Student: The target is a DUF6894 domain-containing protein from Bradyrhizobium: MQTFYFDRKDGVPIRDRIGKQFSSDAEAIEYSKTLAAHFRKEAPAEPDLAIVVVSESGREIHREPVHPAAIS

The starting binder is an antibody Fv: VH: EVQLVQSGAEVKKPGSSVKVSCKASGGSFKLSVISWVRQAPGQGLEWMGGIDLLDGSTNYAQKFQGRVTITADESTSTAYMELSSLRSEDTAVYYCARQLIFLNGEISWGQGTLVTVSS VL: NFMLTQPHSVSESPGKTVTISCTRSSGSITSNLVYWYQQRPGSAPTTVIYRNDERPSGVPDRFSGSIDSSSNSASLTISGLKTEDEADYYCQSYEGNPVKVVFGGGTKLTVL

Structure prediction before any mutation:
């Protein structure tokens, strides 16, 4: 089990100070995709809005855009 | 506006269980962490546990591990807390509280549910 | 595992300023964000400060939050005190993984 952080970025990053445990990078990345899909349904269309997956060591391992092609 | 409406007050016997509901409206249910917090008469706030509604994962305070179960029903936008093996010291007001995932947002509180445990 | 320590009570006159402290017993106060809740008698808590120093919509700007890493504490400051500010105030933060929510013991504010 390893802790991952899910920062929200829309030009100004909002850091996740709590984190969530997963057994692999792949599981954390899948969580970020599920999260982005729900934000996509509920959040205003921001072209730069993304979920940034950060490892326990502080390294960015994935960036999931919330609105990958949407301009509203 | 996020609103949390809890089920009504309950009077319970020692050794029984109680299940309190927390219905959310206004805002995304799935993008939430729902926490359960209790307050005994004249006492402070005590965290019991919470649920990440996106994947259903739960965390419980060690004091309540084995006695508390937190669940949710997305179709009704309702979270539940069940506390078993009730004792008189479990008499308290039980609150639900909701925060957006990534957890820097403000927290909304339910109105509270009084659970009285007496013989 | 850490505790958040608050004074049991504070009092001050209308129009004055009060500061309520919240001291973290181990680890740094800056490791996680601090939240402040107001609880009037007979009511549910409401949020007055989130993310150390931000106010929810509808909370007057006479409420402010701050962090002091040198004393390992957070503070809620209420200026221009009103009688309606008489309430219990709780600080709250988070601990590690798995996540735990930690509340301070609460402070009763009396406005004389």

Its heavy chain (HC) and light chain (LC) are each numbered sequentially. How does it sit on the target?

Tutor: All structures and outcomes here come from computer predictions, not measurements. In CDR-H2, HC D52 and D55 form salt bridges with target K20, while HC L54 lies against the target helix at Y31, T34, L35 and H38. CDR-H1 meets that helix around H38 to E42, and HC F102 in CDR-H3 reaches target F6 and L35. The LC touches target loop residues R17 and I18, plus T3 and Q21 on the strands.

Student: If HC F102L were adopted, would it be worth keeping?

Tutor: Not especially; predicted binding barely changes. Leucine keeps target F6 and L35, and trades D16 and Y31 for F39 and I51. This largely hydrophobic patch seems to accept either side chain. The parent sequence, our best design so far, keeps phenylalanine.

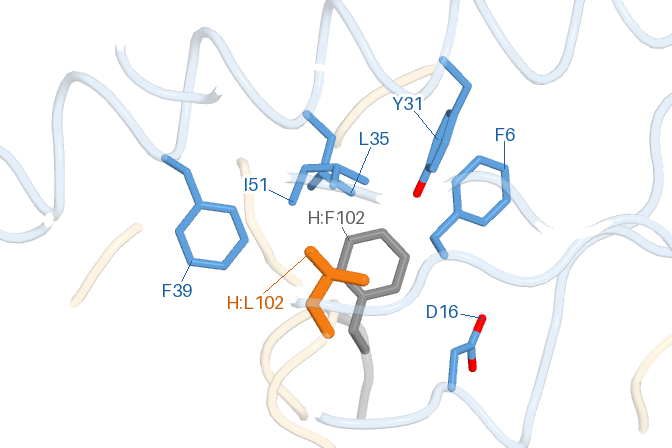
HC F102L, with the old side chain gray, the new one orange, and target F6, D16, Y31, L35, F39 and I51 blue. Only one of the repeated predictions is pictured each time, with dashes for its possible hydrogen bonds; the text goes by what most predictions agree on, which may be fewer bonds.

Student: Should HC S28K be avoided?

Tutor: Not necessarily; it's predicted to be neutral. This CDR-H1 serine rests against target E42, whereas lysine only grazes it. The opposite charges form no salt bridge, and serine stays.

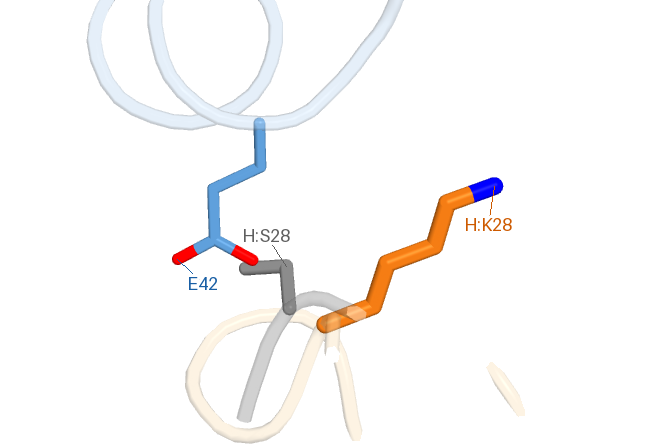
HC S28K beside target E42.

Student: Is LC L33A bad news for binding?

Tutor: No, the prediction is good news, and the edit enters the parent sequence. Leucine in CDR-L1 leans on target R17; with alanine, the two backbones form a hydrogen bond. A smaller side chain probably lets the loops settle closer, although HC F102 loses touch with target Y31.

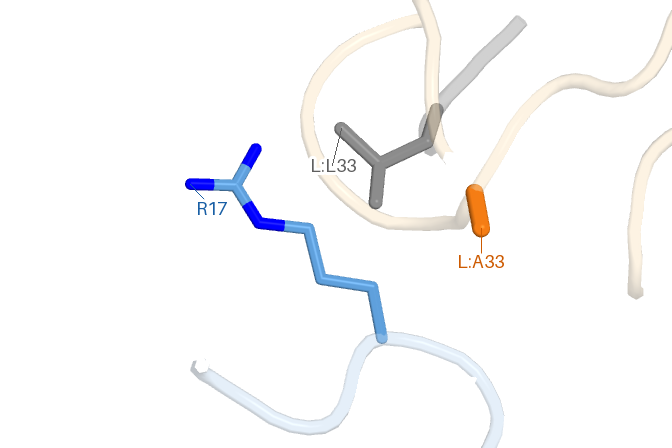
LC L33A beside target R17.

Student: Is it true that HC F102L would leave this new parent's binding unaffected?

Tutor: Yes, essentially unaffected in the model, so it isn't kept. Phenylalanine now touches target D7, R8, L35, F39 and I51. Leucine retains the hydrophobic L35, F39 and I51, suggesting that those matter most.

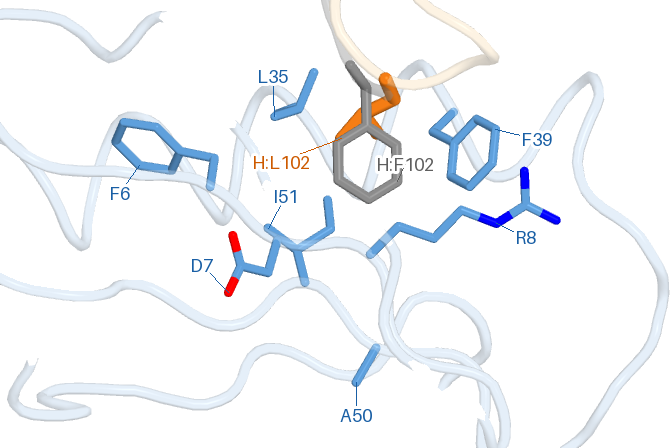
HC F102L among target F6, D7, R8, L35, F39, A50 and I51.

Student: Would HC Q99R be worth keeping?

Tutor: Yes, predicted binding improves, and it joins the parent sequence. This CDR-H3 glutamine hardly reaches target I18, but arginine lies against it, and HC I101 gains contact with target L35. No salt bridge appears, so arginine's long side chain may be helping through packing.

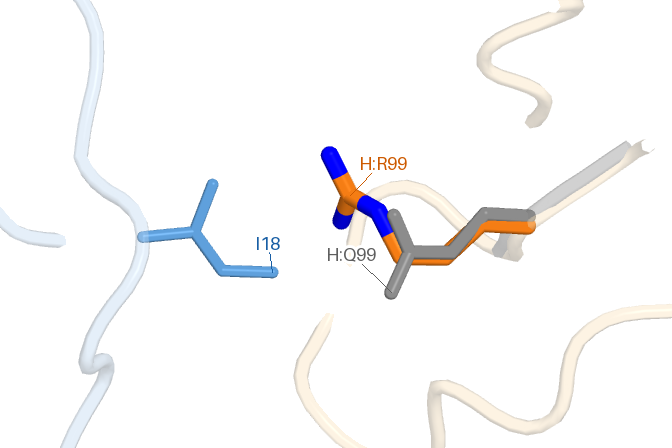
HC Q99R beside target I18.

Student: Should HC D52Y be avoided?

Tutor: Yes, predicted binding drops sharply. Aspartate makes a salt bridge with target K20 and both touches and hydrogen-bonds to Y31. Tyrosine instead rests on K20 and bonds to the G19 backbone. Elsewhere, HC F102 loses target D7, HC L103 loses target R8, and LC N32 loses its bond to the target R17 backbone. Removing the charge and adding bulk probably unsettles the wider interface, so aspartate stays.

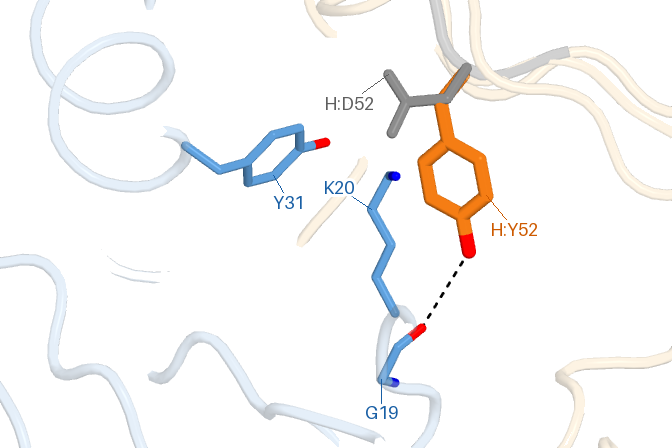
HC D52Y with target G19, K20 and Y31.

Student: Is LC A33G bad news?

Tutor: No, it's predicted to be neither good nor bad, and alanine stays. Glycine loses the backbone hydrogen bond and only brushes target R17. HC F102 also loses target D7, and LC R51 loses target I14. Since this variant holds up anyway, alanine's advantage over leucine may owe more to smallness than to that bond.

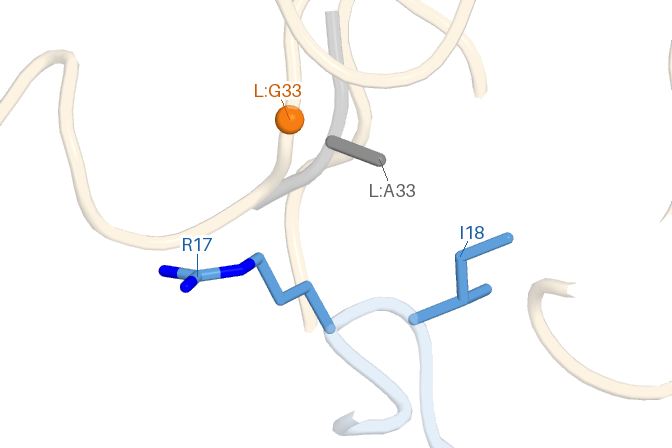
LC A33G with target R17 and I18.

Student: Is it true that LC N97D would leave binding unaffected?

Tutor: No, binding is expected to rise, and this variant becomes the parent sequence. The CDR-L3 asparagine hydrogen-bonds to target Q21; aspartate bonds to Q21's backbone and nestles against both K20 and Q21. LC P98 gains target I18 and K20, and the HC F102 backbone bonds to target R8. In exchange, LC N32 loses its bond to target R17, LC R51 loses target I14, and HC L103 loses target R8. A negative charge near K20 may help, but so much shifts that no single contact can take the credit.

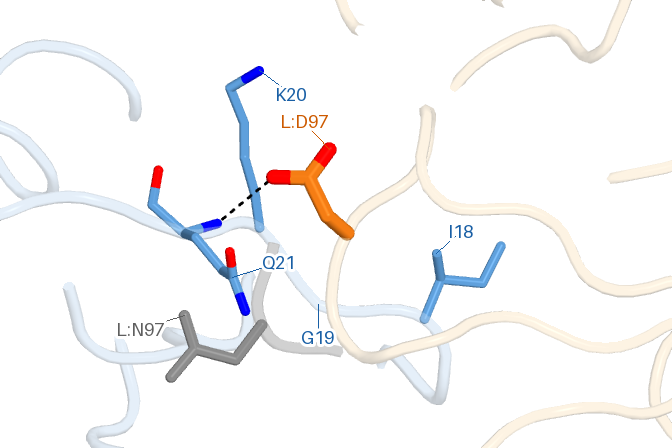
LC N97D with target I18, G19, K20 and Q21, the old binder laid onto the new pose.

Student: If LC S31R were adopted, would it be worth keeping?

Tutor: Not especially; computed binding hardly moves. This CDR-L1 serine only skims target R17. Arginine skims Y5 as well, but engages neither firmly, and is left out.

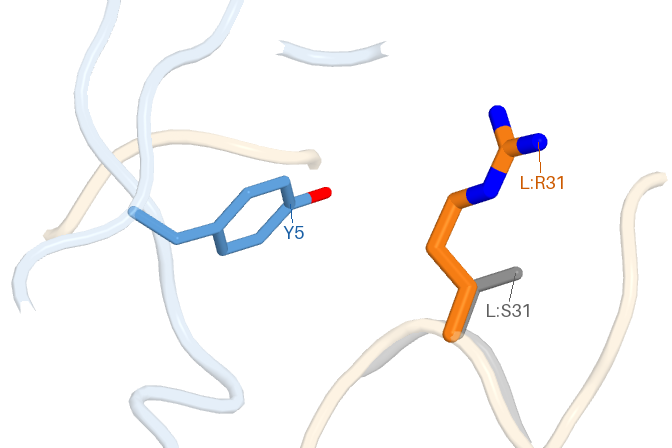
LC S31R near target Y5.

Student: Should LC S31Y be avoided?

Tutor: Not necessarily; it's neutral in the prediction. Tyrosine, like serine, scarcely meets target R17. The position appears too peripheral for either larger side chain to matter, so serine remains.

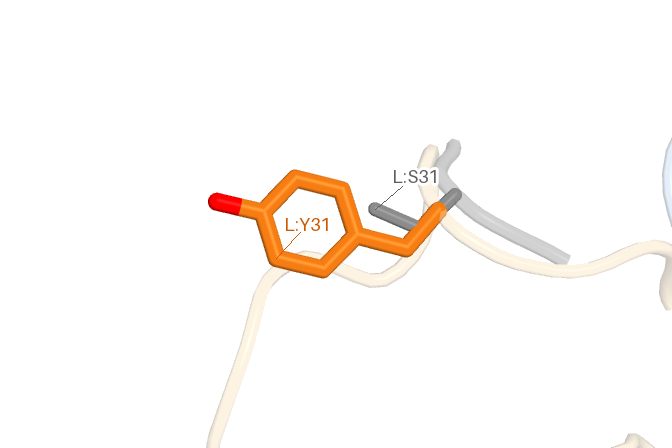
LC S31Y, with no target residue close enough to be drawn.

Student: Is HC G27K bad news for binding?

Tutor: No, neither good nor bad as modelled. Glycine in CDR-H1 is at the limit of contact with target E42, and lysine lies against it. As at HC position 28, a lysine near this glutamate yields no salt bridge, and the parent sequence stands.

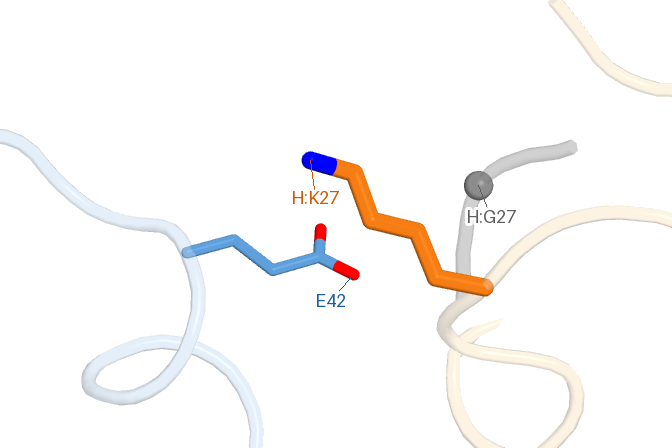
HC G27K beside target E42.

Student: Would LC N32E leave binding unaffected?

Tutor: Yes, predicted binding is essentially unaffected, and asparagine stays. It lightly touches target R17 and I18, and glutamate adds only a glancing contact with Y5. LC K100 gains packing against target Q21, while HC F102 loses target F6 and its bond to R8. These changes may offset each other.

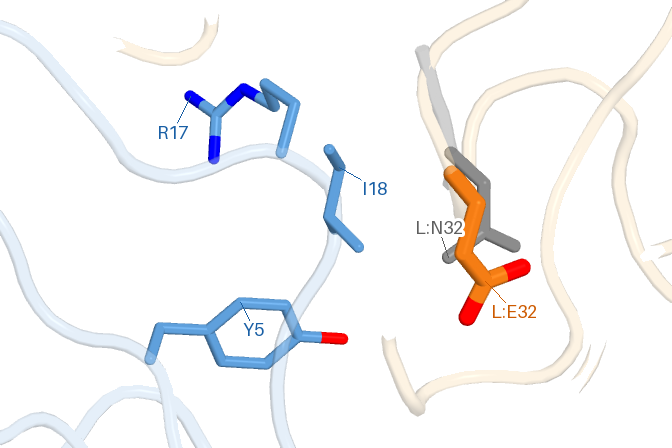
LC N32E with target Y5, R17 and I18.

Student: Would HC F102L be worth keeping in the current parent sequence?

Tutor: Not especially; modelled binding barely changes, so phenylalanine remains. Leucine gives up packing against target F6, D7 and R8, but preserves the backbone bond to R8 and the contacts with L35, F39 and I51. Covering that hydrophobic patch again seems sufficient.

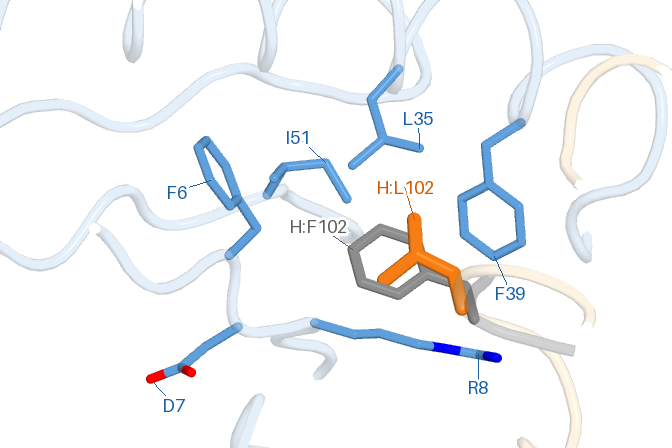
HC F102L among target F6, D7, R8, L35, F39 and I51.

Student: Should LC P98F be avoided?

Tutor: Yes, predicted binding drops, so proline stays. Phenylalanine still meets target I18 and K20, and even adds a hydrogen bond between its backbone and that of G19. However, HC F102 loses target F6 and its bond to R8. The neutral LC N32E variant shares those losses, so they don't explain the drop alone. Proline's compact, rigid ring may hold CDR-L3 in a suitable shape.

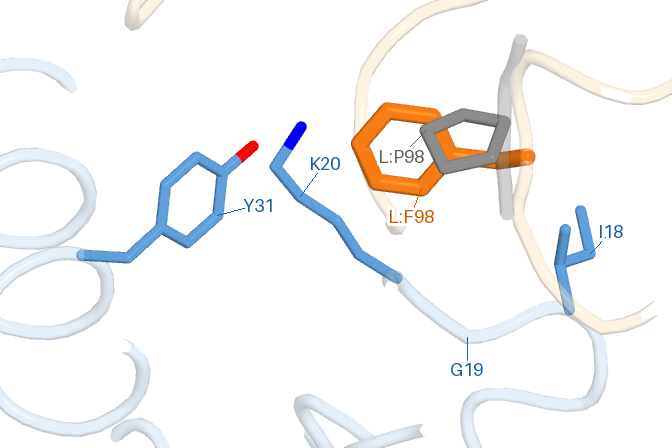
LC P98F with target I18, G19, K20 and Y31.

Student: Is LC Y35F bad news?

Tutor: No, it's expected to be neither good nor bad, and it isn't carried forward. Tyrosine just brushes target I18, while phenylalanine, lacking the hydroxyl, sits against it. That extra hydrophobic contact apparently adds little.

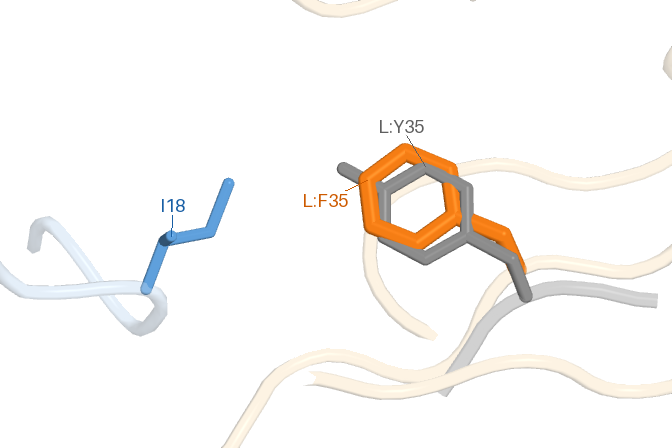
LC Y35F beside target I18.

Student: Which design is best overall?

Tutor: The one carrying LC L33A + HC Q99R + LC N97D: VH: EVQLVQSGAEVKKPGSSVKVSCKASGGSFKLSVISWVRQAPGQGLEWMGGIDLLDGSTNYAQKFQGRVTITADESTSTAYMELSSLRSEDTAVYYCARRLIFLNGEISWGQGTLVTVSS VL: NFMLTQPHSVSESPGKTVTISCTRSSGSITSNAVYWYQQRPGSAPTTVIYRNDERPSGVPDRFSGSIDSSSNSASLTISGLKTEDEADYYCQSYEGDPVKVVFGGGTKLTVL

It is predicted to bind far better than the start, and its interface is modelled with confidence.

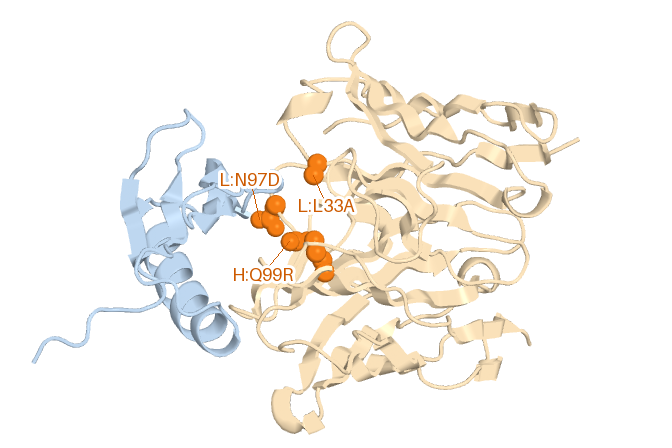
The whole final complex, with the target pale blue, the binder pale orange, and the side chains from LC L33A + HC Q99R + LC N97D as orange spheres.

Student: What does this target want from a binder?

Tutor: The predictions favor acidic side chains around target K20: HC D52 and D55 for salt bridges, supported by a hydrogen bond from HC S57, and LC D97 beside target K20 and Q21. They favor hydrophobic cover too, with HC L54 along the helix and either phenylalanine or leucine at HC 102 against target L35, F39 and I51. Target I18 suits the reach of HC R99, alongside LC Y94 and P98, while target R17 suits a small residue at LC 33.

They argue against tyrosine at HC 52 above all, and also against phenylalanine at LC 98 and the bulk of leucine at LC 33. Lysines near target E42 and larger side chains at LC 31 bring no clear predicted gain.